# Fitting a minibinder to an mRNA interferase

The binder covers a largely helical surface of an mRNA interferase from Lactobacillaceae, where aromatic side chains lie among acidic and basic ones. All structures and binding effects described here are predicted by computation, with nothing measured.

Target sequence: MQLHQGDIITVNFKDTEGHEQRGQRPALVVSDDHYNRFTRTVKVVAITSHGTDFPLHVVLPAGLQTFGQVLTEQERSIDPQAREVEFIERCPQEVLDKVLDLVTASY

Starting binder, 82 residues: MTAEEFFREYIEIRKNGDPEEVFPPEKLEELYEFLAKLEKSPLFNKAMLIIDRNISKYQQGEISEEEALRRAVELGEKMLKQ

Predicted structure:
């Protein structure tokens, strides 16, 4: 499966211990397509339905298949061939741009 | 390999696409070994996203290639110290 920046996918986070984000969860691919090819990994930010108002969270607009908030502070690198990954939909460009701005601004 | 050497080649990957078509296997091995050093840093994920966004700014004409490289090397050196 070839993933692209802006893909909303499901990812299995089995290797996370404790009470945090485990299991099949939605996530947004934020890493560049060339980066993804070079490293054979992708970087994602988690999406949750339990988010609160927080400046680093981006609320997904109505009309998408995916519901919740993008947690721009919770980026992770994953190997999509080593995990169970499924494509859901494309993130609208306006939302993707906002997420990218916040991910890079918080550094 | 230095951070400057690595990021000069990384920018070429971003320009030209498939690294296996651009570089001989020995160079790719050097690049992957350096990448593995960067991956040990707790800053790695955010730093690489920033580096990629700055390279995109270069490709869009917002900053020069040399400025994108300078910013990448600065972050690369921070990653190696962390």
């Amino acid at each position: 499966m070839q993933l692209h920046q802006g893909d909303i996918i499901t990812v299995n986070f089995k290797d996370t211990e404790g009470h945090e984000q485990r299991g099949q969860r939605p996530a947004l691919v934020v890493s560049d397509d060339h980066y993804n090819r070079f490293t054979r990994t992708v970087k994602v930010v988690a999406i949750t339905s339990h988010g609160t108002d927080f400046p680093l969270h981006v609320v997904l607009p109505a009309g998408l298949q995916t519901f919740g908030q993008v947690l721009t502070e919770q980026e992770r690198s994953i190997d999509p061939q080593a995990r169970e990954v499924e494509f859901i939909e494309r993130c609208p460009q306006e939302v993707l741009d906002k997420v990218l701005d916040l991910v890079t601004a918080s550094y | 390999m230095t951070a400057e050497e690595f990021f000069r080649e990384y920018i070429e990957i971003r320009k030209n696409g498939d690294p296996e078509e651009v570089f001989p296997p020995e160079k790719l091995e050097e690049l992957y070994e350096f990448l593995a050093k960067l991956e040990k840093s707790p800053l790695f994920n955010k730093a690489m996203l920033i580096i990629d966004r700055n390279i995109s700014k270069y490709q869009q004409g917002e900053i020069s290639e040399e400025e994108a490289l300078r910013r990448a090397v600065e972050l690369g050196e921070k990653m190696l110290k962390q």

Each variant adds one binder mutation to the working design, the best so far, and is compared with it.

## D52T

What does threonine do at position 52 in helix 3? It is predicted to impair binding. The original aspartate rests against target D32, and the variant has no reliable placement on the target. Removing an acid beside another acid might seem helpful, but threonine's branched side chain may suit the helix poorly.

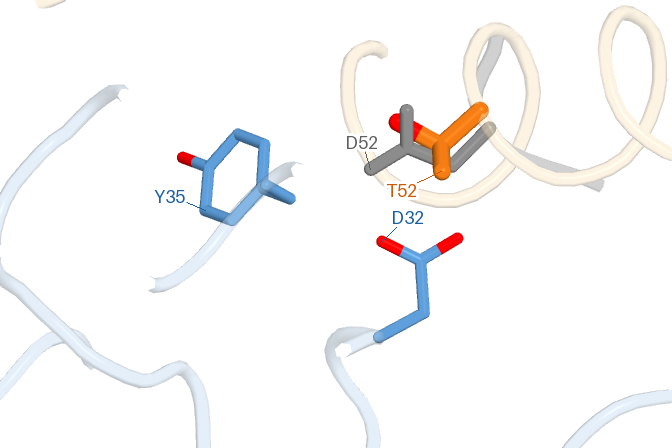
D52T near target D32 and Y35, with the old side chain gray, the new one orange and target residues blue. Throughout, dashed lines are the polar contacts of just the one model drawn; only those that persist from model to model count as bonds in the text.

## E20R

Can loop position 20 take the opposite charge? The reversal is predicted to impair binding. Glutamate forms a salt bridge with target R40, whereas the arginine variant cannot be placed confidently. Repulsion probably replaces attraction.

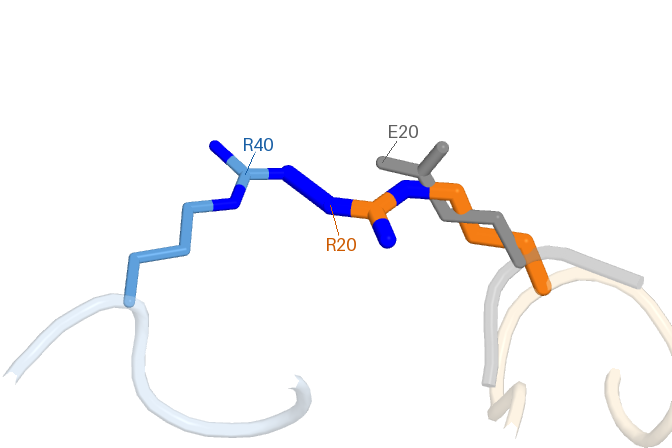
E20R beside target R40.

## L35Y

Is there room for tyrosine at position 35 in helix 2? Modelled binding is impaired. Leucine sits against target F38 and T39, and no dependable complex emerges with tyrosine. The site may need a compact, nonpolar side chain.

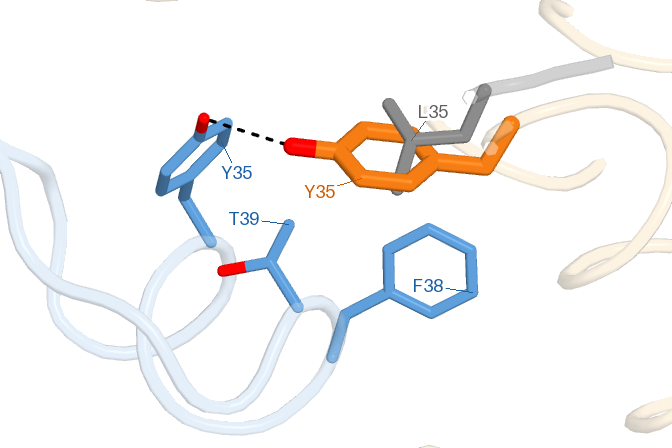
L35Y with target Y35, F38 and T39.

## L49I

Does moving a side-chain branch matter in helix 3? Predicted binding is essentially unchanged, so leucine stays. Isoleucine keeps the contacts with target K43 and V103 but gives up V30 and S31. Binder D18 also loses its salt bridge to target R37, so some contacts appear dispensable.

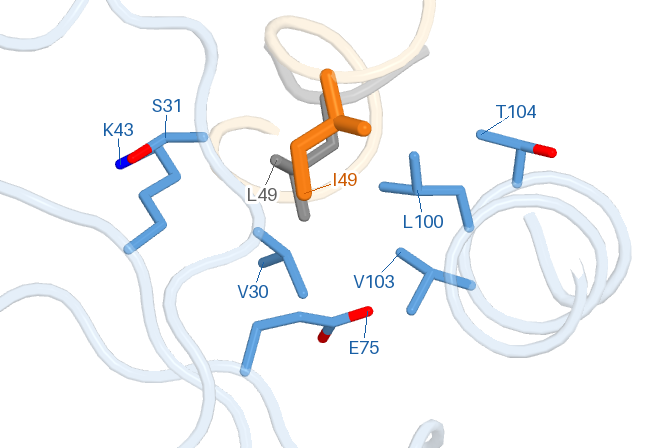
L49I among target V30, S31, K43, E75, L100, V103 and T104.

## I13F

How does an aromatic ring fare at position 13 in helix 1? It is predicted to improve binding. Isoleucine touches only target F38, while phenylalanine reaches H34 too, and binder R14 gains a backbone hydrogen bond with H34. The broader side chain plausibly covers these target rings better. I13F joins the working design.

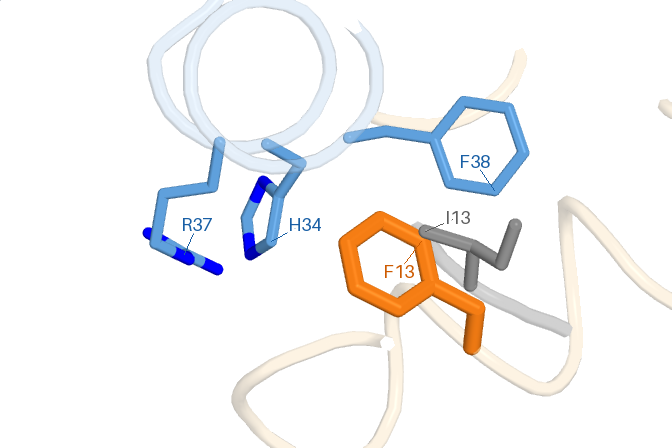
I13F with target H34, R37 and F38.

## F44L

What follows from replacing phenylalanine with leucine at loop position 44? Computed binding improves. Phenylalanine lies against target Y35, whereas leucine only grazes Y107. Binder E39 gains a hydrogen bond to Y35 and a salt bridge to target K43, and binder S56 a hydrogen bond to target D32. Removing the ring may make room for E39. The working design becomes I13F+F44L.

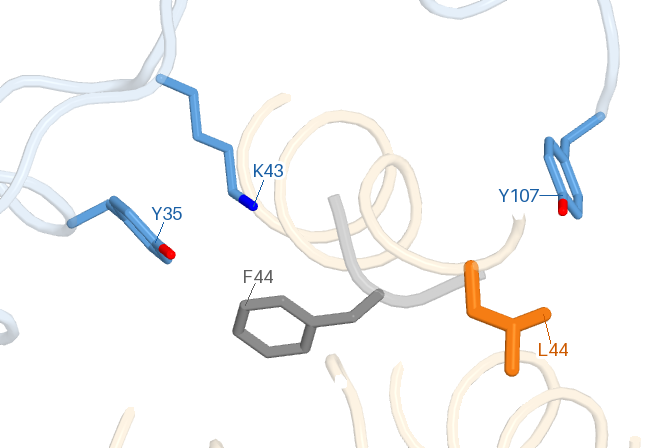
F44L with target Y35, K43 and Y107.

## R53N

Can asparagine stand in for arginine in helix 3? It is predicted to impair binding severely. Arginine forms a salt bridge with target D101 and hydrogen bonds with T104 and the L100 backbone. Short, neutral asparagine probably cannot span this network, and the variant's position on the target is uncertain.

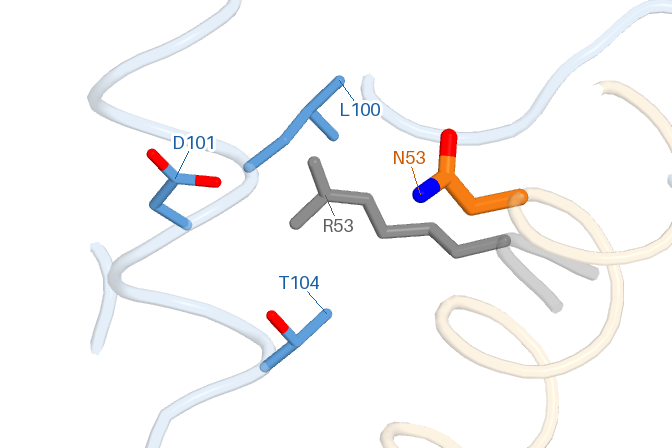
R53N facing target L100, D101 and T104.

## R14T

What does threonine offer at position 14 in helix 1? Predicted binding is greatly impaired. Arginine pairs with target D32 while lying against H34, and no trustworthy arrangement is found with threonine. Both length and positive charge may matter.

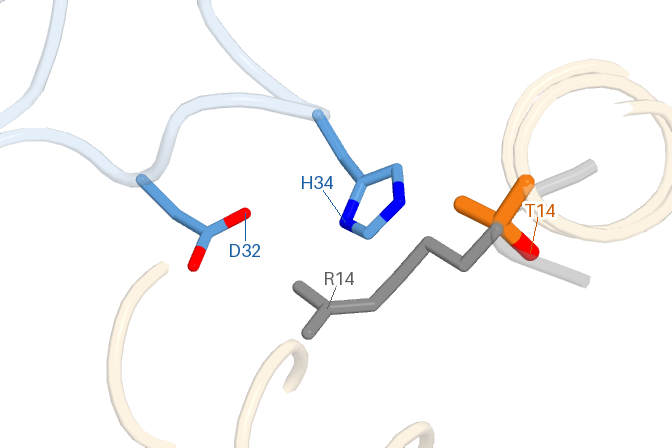
R14T beside target D32 and H34.

## N45A

How does alanine serve at the start of helix 3? The mutation is predicted to impair binding sharply. Asparagine hydrogen bonds to target K43 and E75, and the alanine variant has no convincing docked position. A methyl group cannot supply side-chain hydrogen bonds, which may explain the loss.

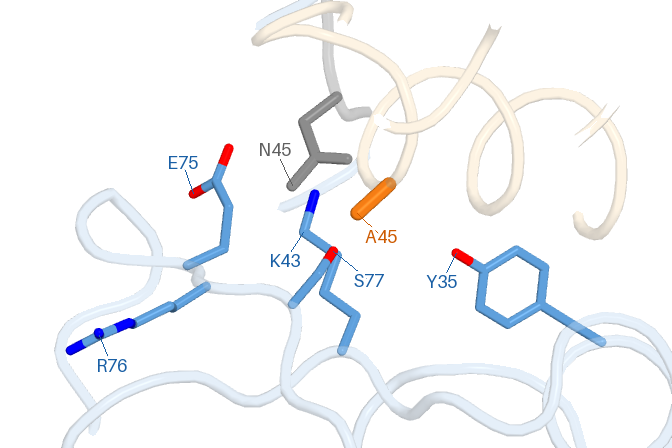
N45A with target Y35, K43, E75, R76 and S77.

## Y32K

What happens with lysine at position 32 in helix 2? It is predicted to improve binding. Tyrosine touches target F38 and hydrogen bonds to its backbone; lysine keeps only the packing and brings positive charge near target R40. Binder N45 and S56 also lose their hydrogen bonds to target K43 and D32, respectively. These contacts do not explain the gain. The working design is now I13F+F44L+Y32K.

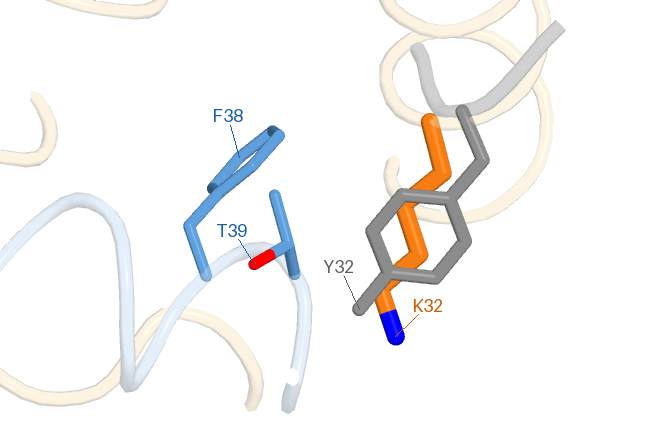
Y32K near target F38 and T39.

## L44W

Does tryptophan suit loop position 44? Modelled binding is strongly impaired. Leucine now rests on target Y107, but tryptophan lies against Y35, and binder E39 loses its packing and hydrogen bond there. Phenylalanine occupied Y35 too, suggesting that an aromatic ring here competes with E39.

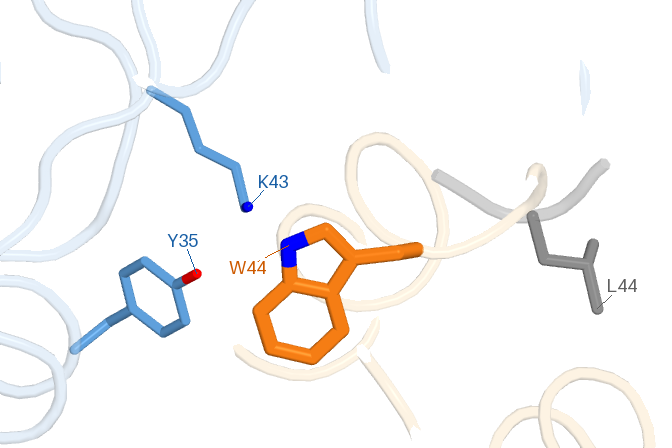
L44W with target Y35 and K43, the old binder laid onto the new pose.

## R53W

What is the effect of tryptophan at position 53 in helix 3? It is predicted to impair binding. The ring touches target T104, but arginine's salt bridge to D101 and hydrogen bonds to L100 and T104 disappear. Together with R53N, this suggests that the site needs reach combined with positive charge.

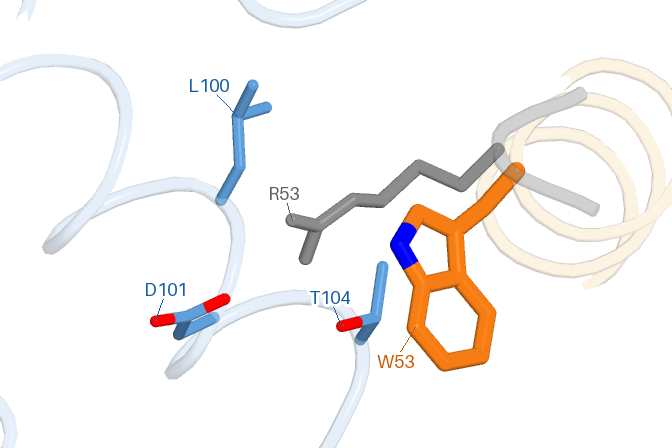
R53W facing target L100, D101 and T104.

## L35K

Can lysine replace leucine in helix 2? Computed binding is badly impaired. Leucine presses against target F38, while the lysine variant yields no credible complex. Burying a charge is probably costly, and both this mutation and L35Y put a longer, more polar side chain in a nonpolar spot.

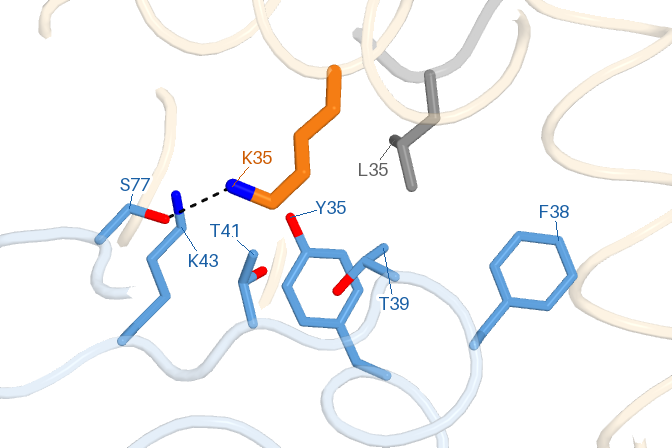
L35K among target Y35, F38, T39, T41, K43 and S77.

## L31Y

What does a larger side chain do at position 31 in helix 2? Tyrosine is predicted to impair binding markedly. Leucine just brushes target F38, and tyrosine makes fuller contact. However, binder P19, L28 and K32 all lose touch with F38, so the ring seems to displace its neighbours. New contacts with target H34 and Y35 apparently do not compensate.

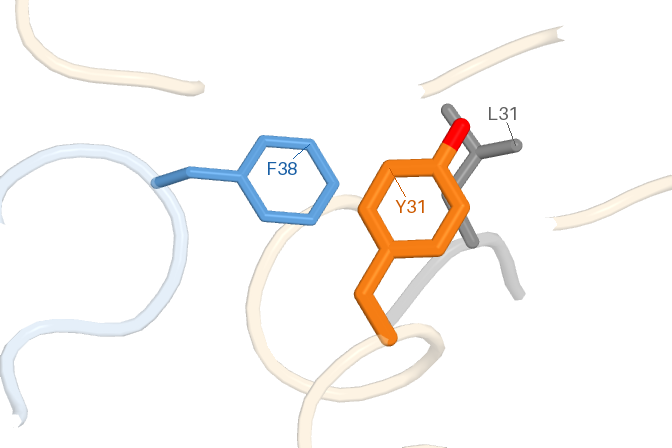
L31Y beside target F38.

## E39W

How does tryptophan compare with glutamate at position 39 in helix 2? Predicted binding is heavily impaired. Glutamate touches and hydrogen bonds to target Y35 and pairs with K43; with tryptophan, the binder's placement is unresolved. A bulky, neutral ring cannot form that salt bridge and may crowd the site.

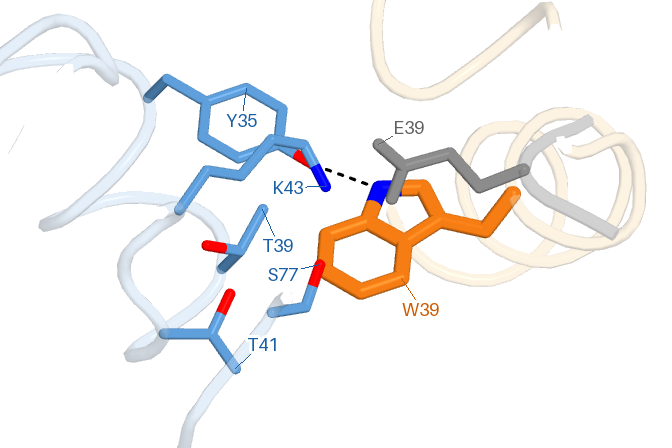
E39W among target Y35, T39, T41, K43 and S77.

## I50S

What comes of a small polar residue at position 50 in helix 3? Serine is predicted to improve binding. Like isoleucine, it touches target T104 and Y107. Binder A47 now reaches Y107 too, and binder S56 regains its hydrogen bond to target D32, though binder R53 stops packing against T104. Less bulk may let the helix settle closer. I50S is carried forward.

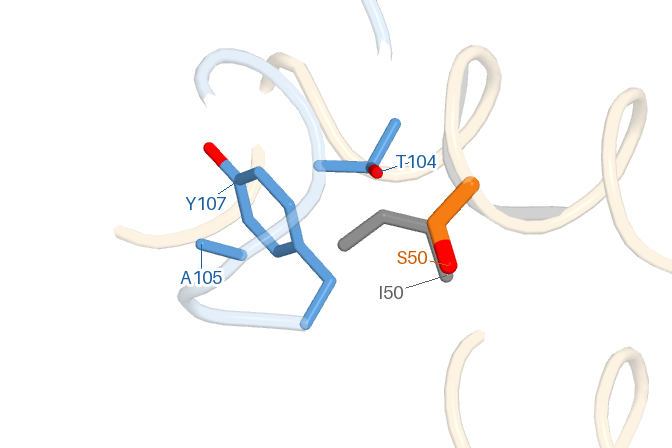
I50S with target T104, A105 and Y107.

## Y10F

Does the hydroxyl at position 10 in helix 1 matter? Removing it is predicted to impair binding substantially. Tyrosine lies against target F38, and the phenylalanine variant cannot be positioned reliably. No hydrogen bond from this hydroxyl to the target is seen, so the contacts leave the loss unexplained.

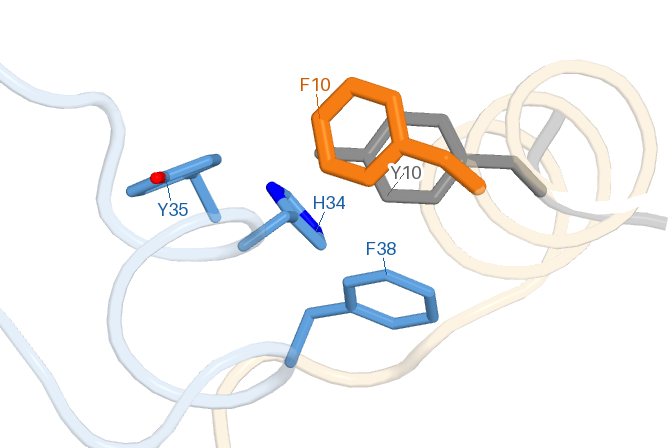
Y10F with target H34, Y35 and F38.

## The whole complex

The best design overall is I13F+F44L+Y32K+I50S. It is predicted to bind far better than the starting binder, and its interface is modelled with confidence.

Final sequence: MTAEEFFREYIEFRKNGDPEEVFPPEKLEELKEFLAKLEKSPLLNKAMLSIDRNISKYQQGEISEEEALRRAVELGEKMLKQ

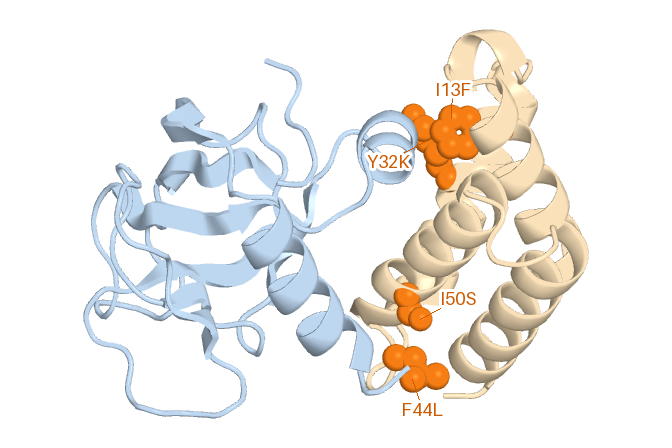
The final complex, with the target pale blue, the binder pale orange and side chains that differ from the start as orange spheres.

## What this target wants

The predictions favor a close-fitting, largely nonpolar enclosure around target F38. Binder F6, Y10, F13, P19, L28, L31, K32 and L35 supply it, with the F13 ring also covering target H34. Tyrosine is preferred to phenylalanine at binder position 10, lysine to tyrosine at 32, and leucine to the replacements tried at 31 and 35.

Around this core, they favor complementary charges: binder R14 with target D32, binder E20 with target R40, binder E39 with target K43, and binder R53 with target D101. They also favor retaining binder N45 and D52, although N45's contacts do not persist in the final model and D52 sits near a like charge.

Toward target V103, T104 and Y107, the predictions favor modest side chains on the binder: leucine at 44, leucine or isoleucine at 49, and serine at 50. They disfavor removing or reversing the paired charges, putting an aromatic ring at 44, and adding bulk at 31 or 35, where it may disturb the fit around target F38.